The target is the bacterial S23 ribosomal protein.

Target sequence: MANFKELLVWQKSIDFVTEIYRITGSFPKDEMYGLVSQIRRASVSIPSNIAEGNSRRSKLDYLQFLKIARGSCAEVETQLIISKNLNYLNEENYKKLNEHIIEISKMLNGLINSLQ

Starting nanobody sequence: QVQLQESGGGLVQAGGSLRLSCAASGRSISRYSMGWYRQAPGKEREFVATISSLGITYYADSVKGRFTISRDNAKNTVYLQMNSLKPEDTAVYYCAAKRGRVDYRRIPDGADAYWGQGTQVTVSS

Backbone model:
């Protein structure tokens, strides 16, 4: 795994982060240091941990960072549900974002399983 | 380099519908955020709708529920379905493409923003 930028899961995670920043820009200003900050941090963690794990020499290290990235996917999924329940996201955009985070999580599971 | 060409504008009575198309050439739009913007005489260009590379849509409050943006990456084309048209919708409608946009309400600018020539939509009362 010499170049993490060639990994499809990393590329999809980057696109996802960009979209999280776009849609949370329309959330109430009172949430900037609350839910917005939290979901942006969790979403950035996904491609960051994929890249860091891929850059390590140890397969054990890579696996550990991939598991951290997968955990961040679950965190983002939860925060999207919260966002929908608070009416910050409409149903259509929620469903599409949810589909994307689930796809990323499944790709991470596949990669994790291939390394075990 | 992306080239954009709008079509589908015209004259329509209030309450009517139009479908605008934006055909892209030069490169695939699959990785681009695509949008529609409009400019009425004497007014600044304003945001109408965008659709991200992930298919997430955003609409101006004035058009929510009446307009629908969609994209067909296989045809390299973006659409704006405009229903329940009002005289206030009269404007030149522009298609735009940009990568990596965070604020969808801001008018795209800079070296990686691409614009069409516009298509006139006129809604008579």
């Amino acid at each position: 795994m010499a170049n993490f930028k060639e990994l499809l899961v990393w590329q999809k995670s980057i696109d996802f982060v960009t979209e999280i920043y776009r849609i949370t820009g329309s959330f109430p200003k009172d949430e900037m240091y609350g839910l917005v900050s939290q979901i942006r941090r969790a979403s950035v963690s996904i491609p960051s941990n994929i890249a860091e794990g891929n850059s390590r020499r140890s397969k054990l290290d890579y696996l550990q960072f991939l598991k951290i990235a997968r955990g961040s996917c679950a965190e983002v999924e939860t925060q999207l549900i919260i966002s929908k329940n608070l009416n910050y996201l409409n149903e259509e955009n929620y469903k599409k974002l949810n589909e994307h985070i689930i796809e990323i999580s499944k790709m991470l599971n596949g990669l994790i399983n291939s390394l075990q | 380099q992306v080239q954009l060409q709008e079509s589908g504008g015209g004259l329509v009575q209030a309450g009517g519908s139009l479908r605008l198309s934006c055909a892209a050439s030069g490169r695939s739009i699959s990785r681009y955020s695509m949008g529609w913007y409009r400019q009425a005489p004497g007014k600044e260009r304003e945001f109408v709708a965008t659709i991200s590379s992930l298919g997430i849509t955003y609409y101006a409050d004035s058009v929510k529920g009446r307009f629908t943006i969609s994209r067909d990456n296989a045809k390299n084309t973006v659409y704006l379905q405009m229903n329940s048209l009002k005289p206030e919708d009269t404007a030149v409608y522009y298609c735009a493409a940009k990568r990596g946009r965070v604020d969808y309400r801001r008018i795209p600018d800079g070296a990686d923003a691409y614009w069409g020539q516009g298509t006139q939509v006129t809604v008579s009362s």

All structures and binding outcomes here are computed predictions, not laboratory measurements.

## Step 1: G55→V and R101→G

The binder's G55 (CDR2) and R101 (CDR3) make backbone hydrogen bonds to target K96 and R22, respectively. What follows from G55→V with R101→G?

Predicted affinity increases, and both mutations are kept. V55 rests against K96 in place of the hydrogen bond, while G101 keeps its bond to R22. Added packing or less positive charge near R22 could help, but the two effects cannot be separated.

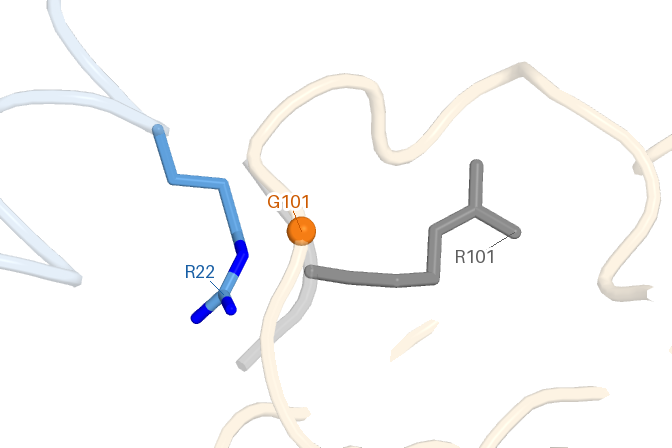
R101→G beside target R22, with the old side chain in gray, the new residue in orange and the target in blue. In every panel, a dashed line is a polar contact in that particular model; the text follows the consensus of the predictions, so the two can differ.

## Step 2: V55→D

Binder V55 lies against the positively charged target K96. How does V55→D fare?

It is a large predicted loss, so valine stays. D55 touches K96 and bonds to it through the backbone, but forms no salt bridge. Binder L54, T57 and G101 lose their backbone bonds to target H100, N93 and R22, suggesting that the short, polar side chain shifts how the loops sit.

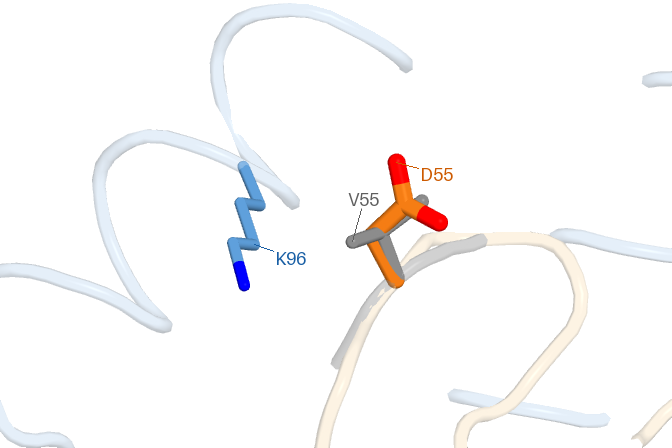
V55→D beside target K96.

## Step 3: Y104→E

Binder Y104, in CDR3, leans on target R22 and S26. What does Y104→E do?

Computed binding goes down sharply, and the mutation is dropped. No reliable bound arrangement emerges. Tyrosine's broad ring probably supplies packing that a negative charge cannot replace, even near an arginine.

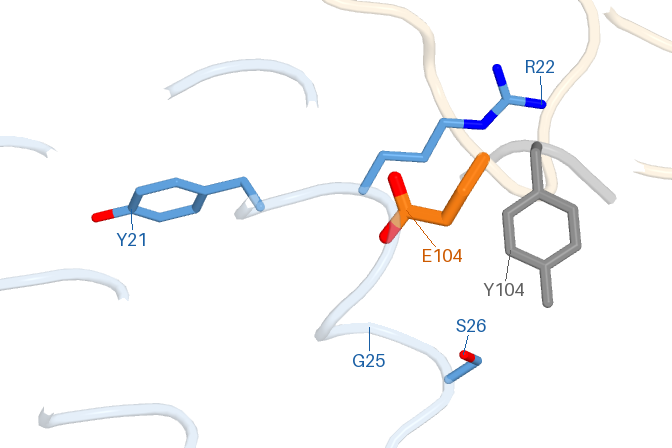
Y104→E with target Y21, R22, G25 and S26.

## Step 4: T57→N and V102→I

The backbone of binder T57 (CDR2) bonds to target N93, and binder V102 (CDR3) sits against target Y21 and R22. What if T57→N and V102→I come together?

The pair comes out far behind in the prediction and is discarded. Its placement on the target is uncertain. Losing threonine's branched shape or adding bulk at 102 could be responsible.

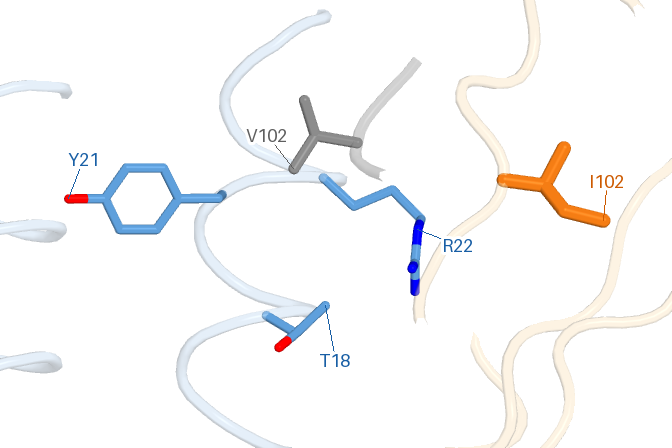
V102→I laid onto the earlier design's pose, with target T18, Y21 and R22.

## Step 5: V55→E and V102→W

Binder V55 contacts target K96, while V102 meets target Y21 and R22. How do V55→E and V102→W compare?

The variant is inferior by the score, so both valines remain. E55 adds a salt bridge and a backbone bond to K96, and binder T50 gains a hydrogen bond to R22. However, W102 only grazes R22, and binder G101 loses its bond there. Tryptophan may be too bulky for this spot.

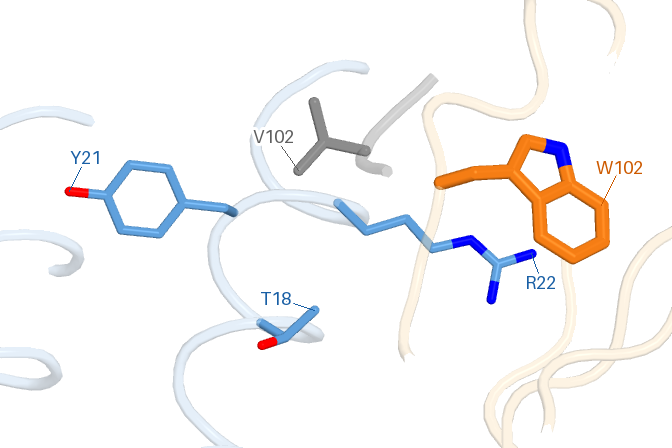
V102→W near target T18, Y21 and R22.

## Step 6: S33→A and V55→G

Binder S33, in CDR1, brushes target R22, and V55 rests on target K96. What comes of S33→A with V55→G?

Predicted affinity decreases steeply, and neither is kept. The modelled complex is too uncertain to give contacts. Glycine removes the side chain that met K96 and alanine removes a hydroxyl, and either might matter.

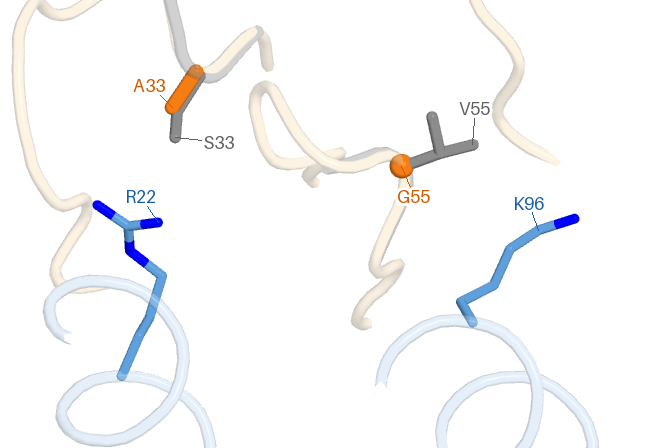
V55→G and S33→A laid onto the earlier design's pose, with target R22 and K96.

## Step 7: G101→W and V102→Y

Binder G101 bonds to target R22 through its backbone, and V102 touches target Y21 and R22. What happens with two aromatic mutations, G101→W and V102→Y?

The result is a large predicted loss, and the pair is set aside. W101 lies against R22 without the backbone bond, and Y102 hardly reaches it. New hydrogen bonds, from binder S33 to R22 and binder R105 to the target's G25 backbone, do not compensate. Two large rings may keep CDR3 from seating closely.

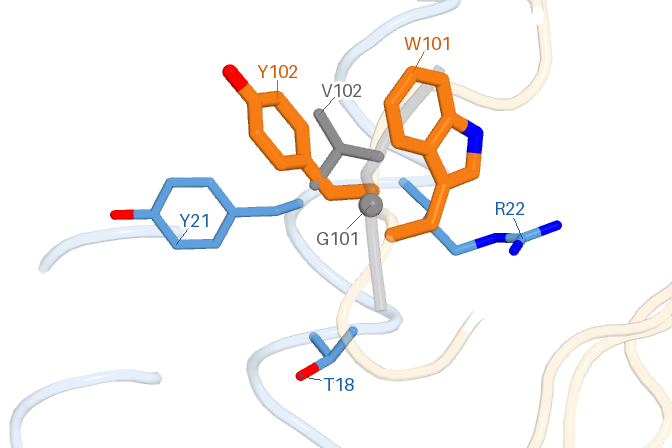
G101→W and V102→Y with target T18, Y21 and R22.

## Step 8: I56→M and T57→N

In CDR2, I56 nestles among target E19, N93, K96 and L97, while T57's backbone bonds to N93. Where do I56→M and T57→N lead?

The variant is far inferior by the score and is dropped, with no dependable placement. Flexible methionine may fill the site less well than isoleucine. Yet T57→N also features in step 4's loss, so it is a suspect too.

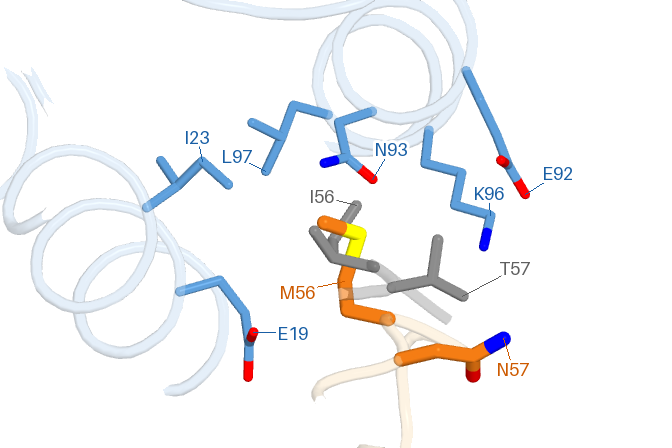
I56→M and T57→N among target E19, I23, E92, N93, K96 and L97.

## Step 9: S52→N

Binder S52, in CDR2, hydrogen-bonds to target E19. What is the effect of S52→N, another polar residue?

Computed binding goes down a long way, and serine stays. The binder has no well-defined position. Asparagine can also donate a hydrogen bond, so serine's small size and exact reach probably matter.

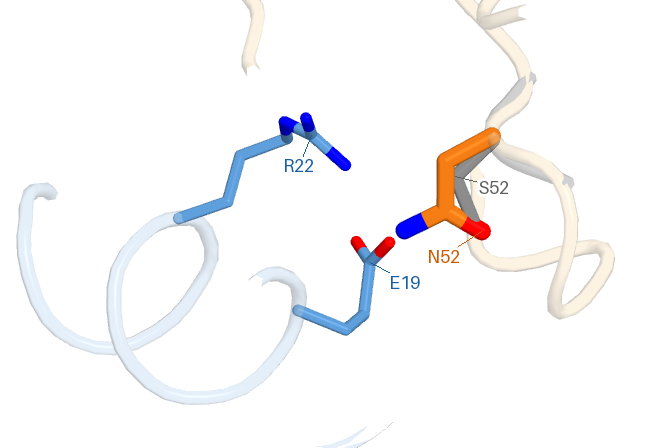
S52→N laid onto the earlier design's pose, with target E19 and R22.

## Step 10: S52→H and V102→E

With binder S52 bonded to target E19 and V102 against target Y21 and R22, what do S52→H and V102→E bring?

They bring a large predicted loss and are not kept. No trustworthy contacts can be read. Replacing S52 could be enough, given step 9, though E102 may contribute.

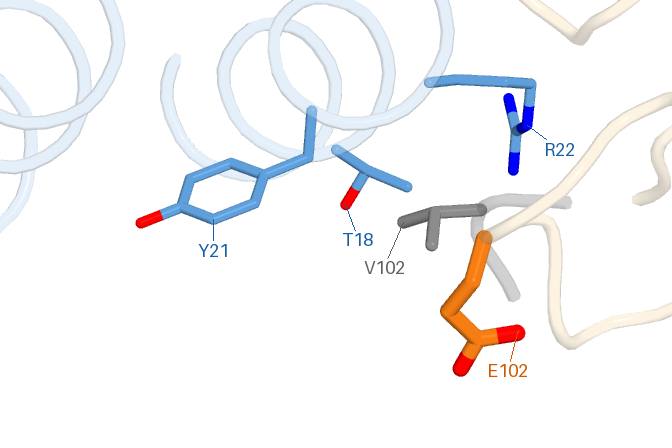
V102→E laid onto the earlier design's pose, with target T18, Y21 and R22.

## Step 11: T57→V

Binder T57 makes a backbone bond to target N93. How does T57→V, which trades a hydroxyl for a methyl, turn out?

It comes out behind in the prediction and is dropped. V57 only skims N93, and the bond is gone. The side chain apparently influences where the backbone lies.

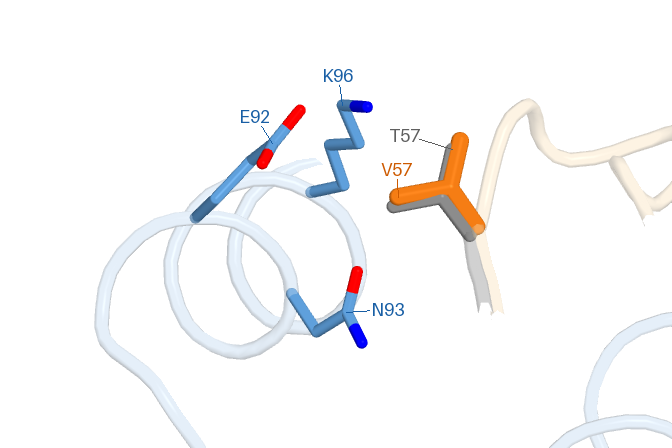
T57→V with target E92, N93 and K96.

## Step 12: V55→E and V102→S

Binder V55 touches target K96, and V102 touches target Y21 and R22. What results when V55→E is paired with V102→S?

Predicted affinity is about unchanged, so the best design so far stands. E55 keeps the packing and forms a salt bridge with K96, while S102 has only a faint contact with R22. A gain and a loss may cancel, or both may be small. With E55 in place, serine at 102 fares better than step 5's tryptophan.

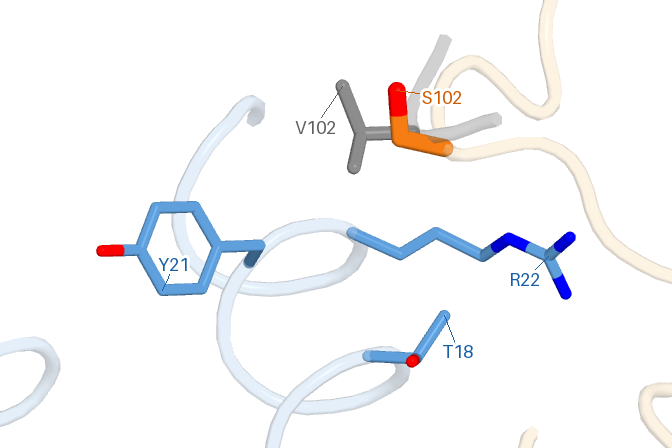
V102→S near target T18, Y21 and R22.

## Step 13: S33→N

Binder S33 has only a glancing contact with target R22. What does S33→N change?

Computed binding goes up, and N33 joins the best design so far. It still only brushes R22, but binder Y58 gains a hydrogen bond to the backbone of target I23. The benefit may be indirect, since N33's own contacts do not explain it.

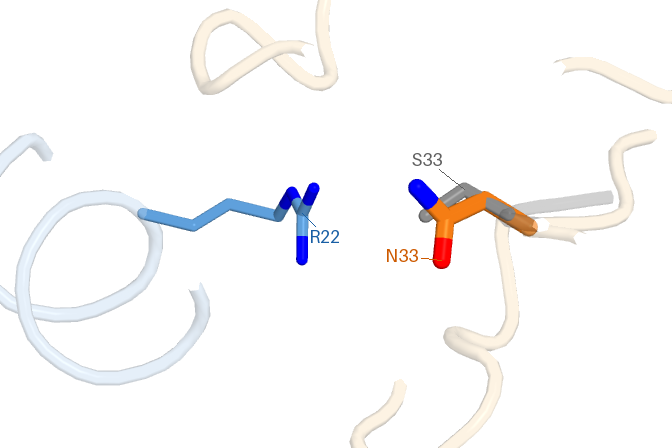
S33→N beside target R22.

## Step 14: S52→Y and V102→E

Binder S52 bonds to target E19, and V102 now lightly touches target T18, Y21 and R22. What about S52→Y with V102→E?

Predicted affinity decreases greatly, and both are discarded. The binder cannot be placed with any certainty. Crowding near E19 would fit all the larger residues tried at 52, although V102→E again clouds the cause.

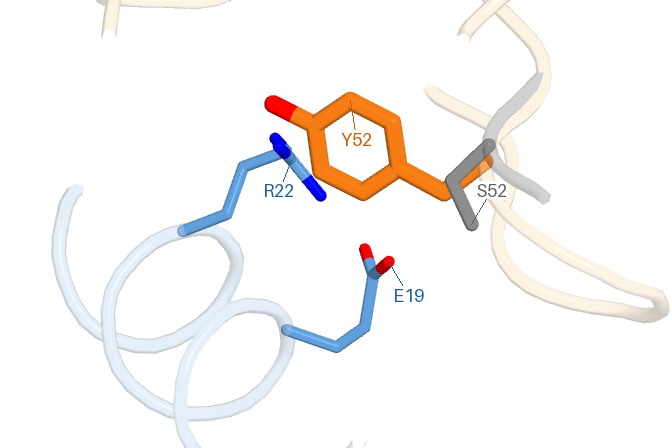
S52→Y laid onto the earlier design's pose, with target E19 and R22.

## Step 15: T57→Y and K98→H

Binder T57 now bonds to target N93 through both backbone and side chain, while K98, in CDR3, has no lasting target contact. How do T57→Y and K98→H fare?

They give a predicted gain, and both are kept. Y57 gives up the side-chain bond but retains the backbone bond and lies against target E92. Binder H98 makes no steady contact either. The ring's added packing is a plausible cause, but an indirect effect of H98 remains possible.

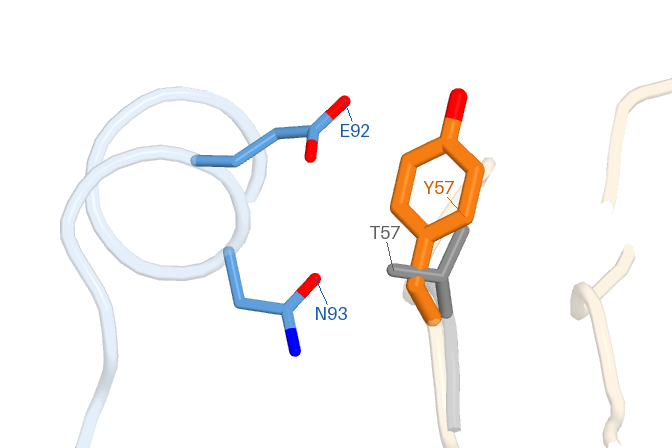
T57→Y with target E92 and N93.

## What the predictions favor

The best design overall carries S33→N, G55→V, T57→Y, K98→H and R101→G. It comes out far ahead of the start in the prediction, with a confidently modelled interface.

Final sequence: QVQLQESGGGLVQAGGSLRLSCAASGRSISRYNMGWYRQAPGKEREFVATISSLVIYYYADSVKGRFTISRDNAKNTVYLQMNSLKPEDTAVYYCAAHRGGVDYRRIPDGADAYWGQGTQVTVSS

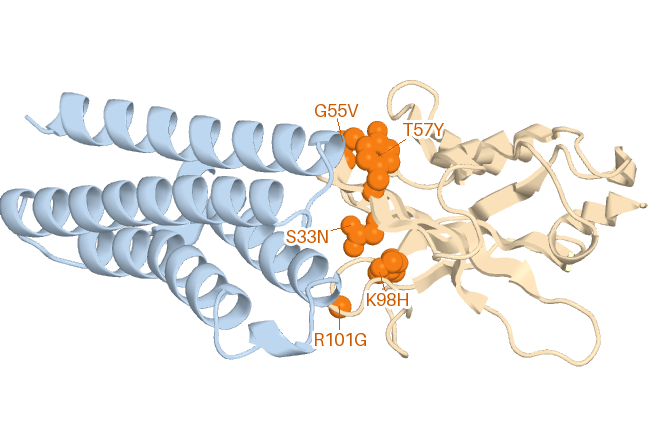
The whole final complex, with the target pale blue, the binder pale orange and side chains that differ from the start as orange spheres.

The predictions favor a binder whose CDR2 fits closely against the target's helices. A small serine at 52 and a tyrosine at 58 hydrogen-bond to target E19. Aliphatic L54 covers target D15, E19 and H100, and I56 reaches target E19, N93, K96 and L97. Binder position 57 should preserve its backbone bond to target N93, as threonine and tyrosine do.

Around target R22, the favored binder residues are glycine at 101, a compact valine at 102, an aromatic tyrosine at 104 and asparagine at 33. Binder V55, Y57, H98 and G101 all arrive in paired mutations, so their individual value is unresolved.

The predictions argue against larger residues at binder position 52, valine at 57 and, on paired evidence only, asparagine at 57 or bulky rings at 101 and 102. Opposite charge alone is a poor guide: aspartate at 55 and glutamate at 104 each replace a residue resting against a positive target side chain, and each gives a large predicted loss.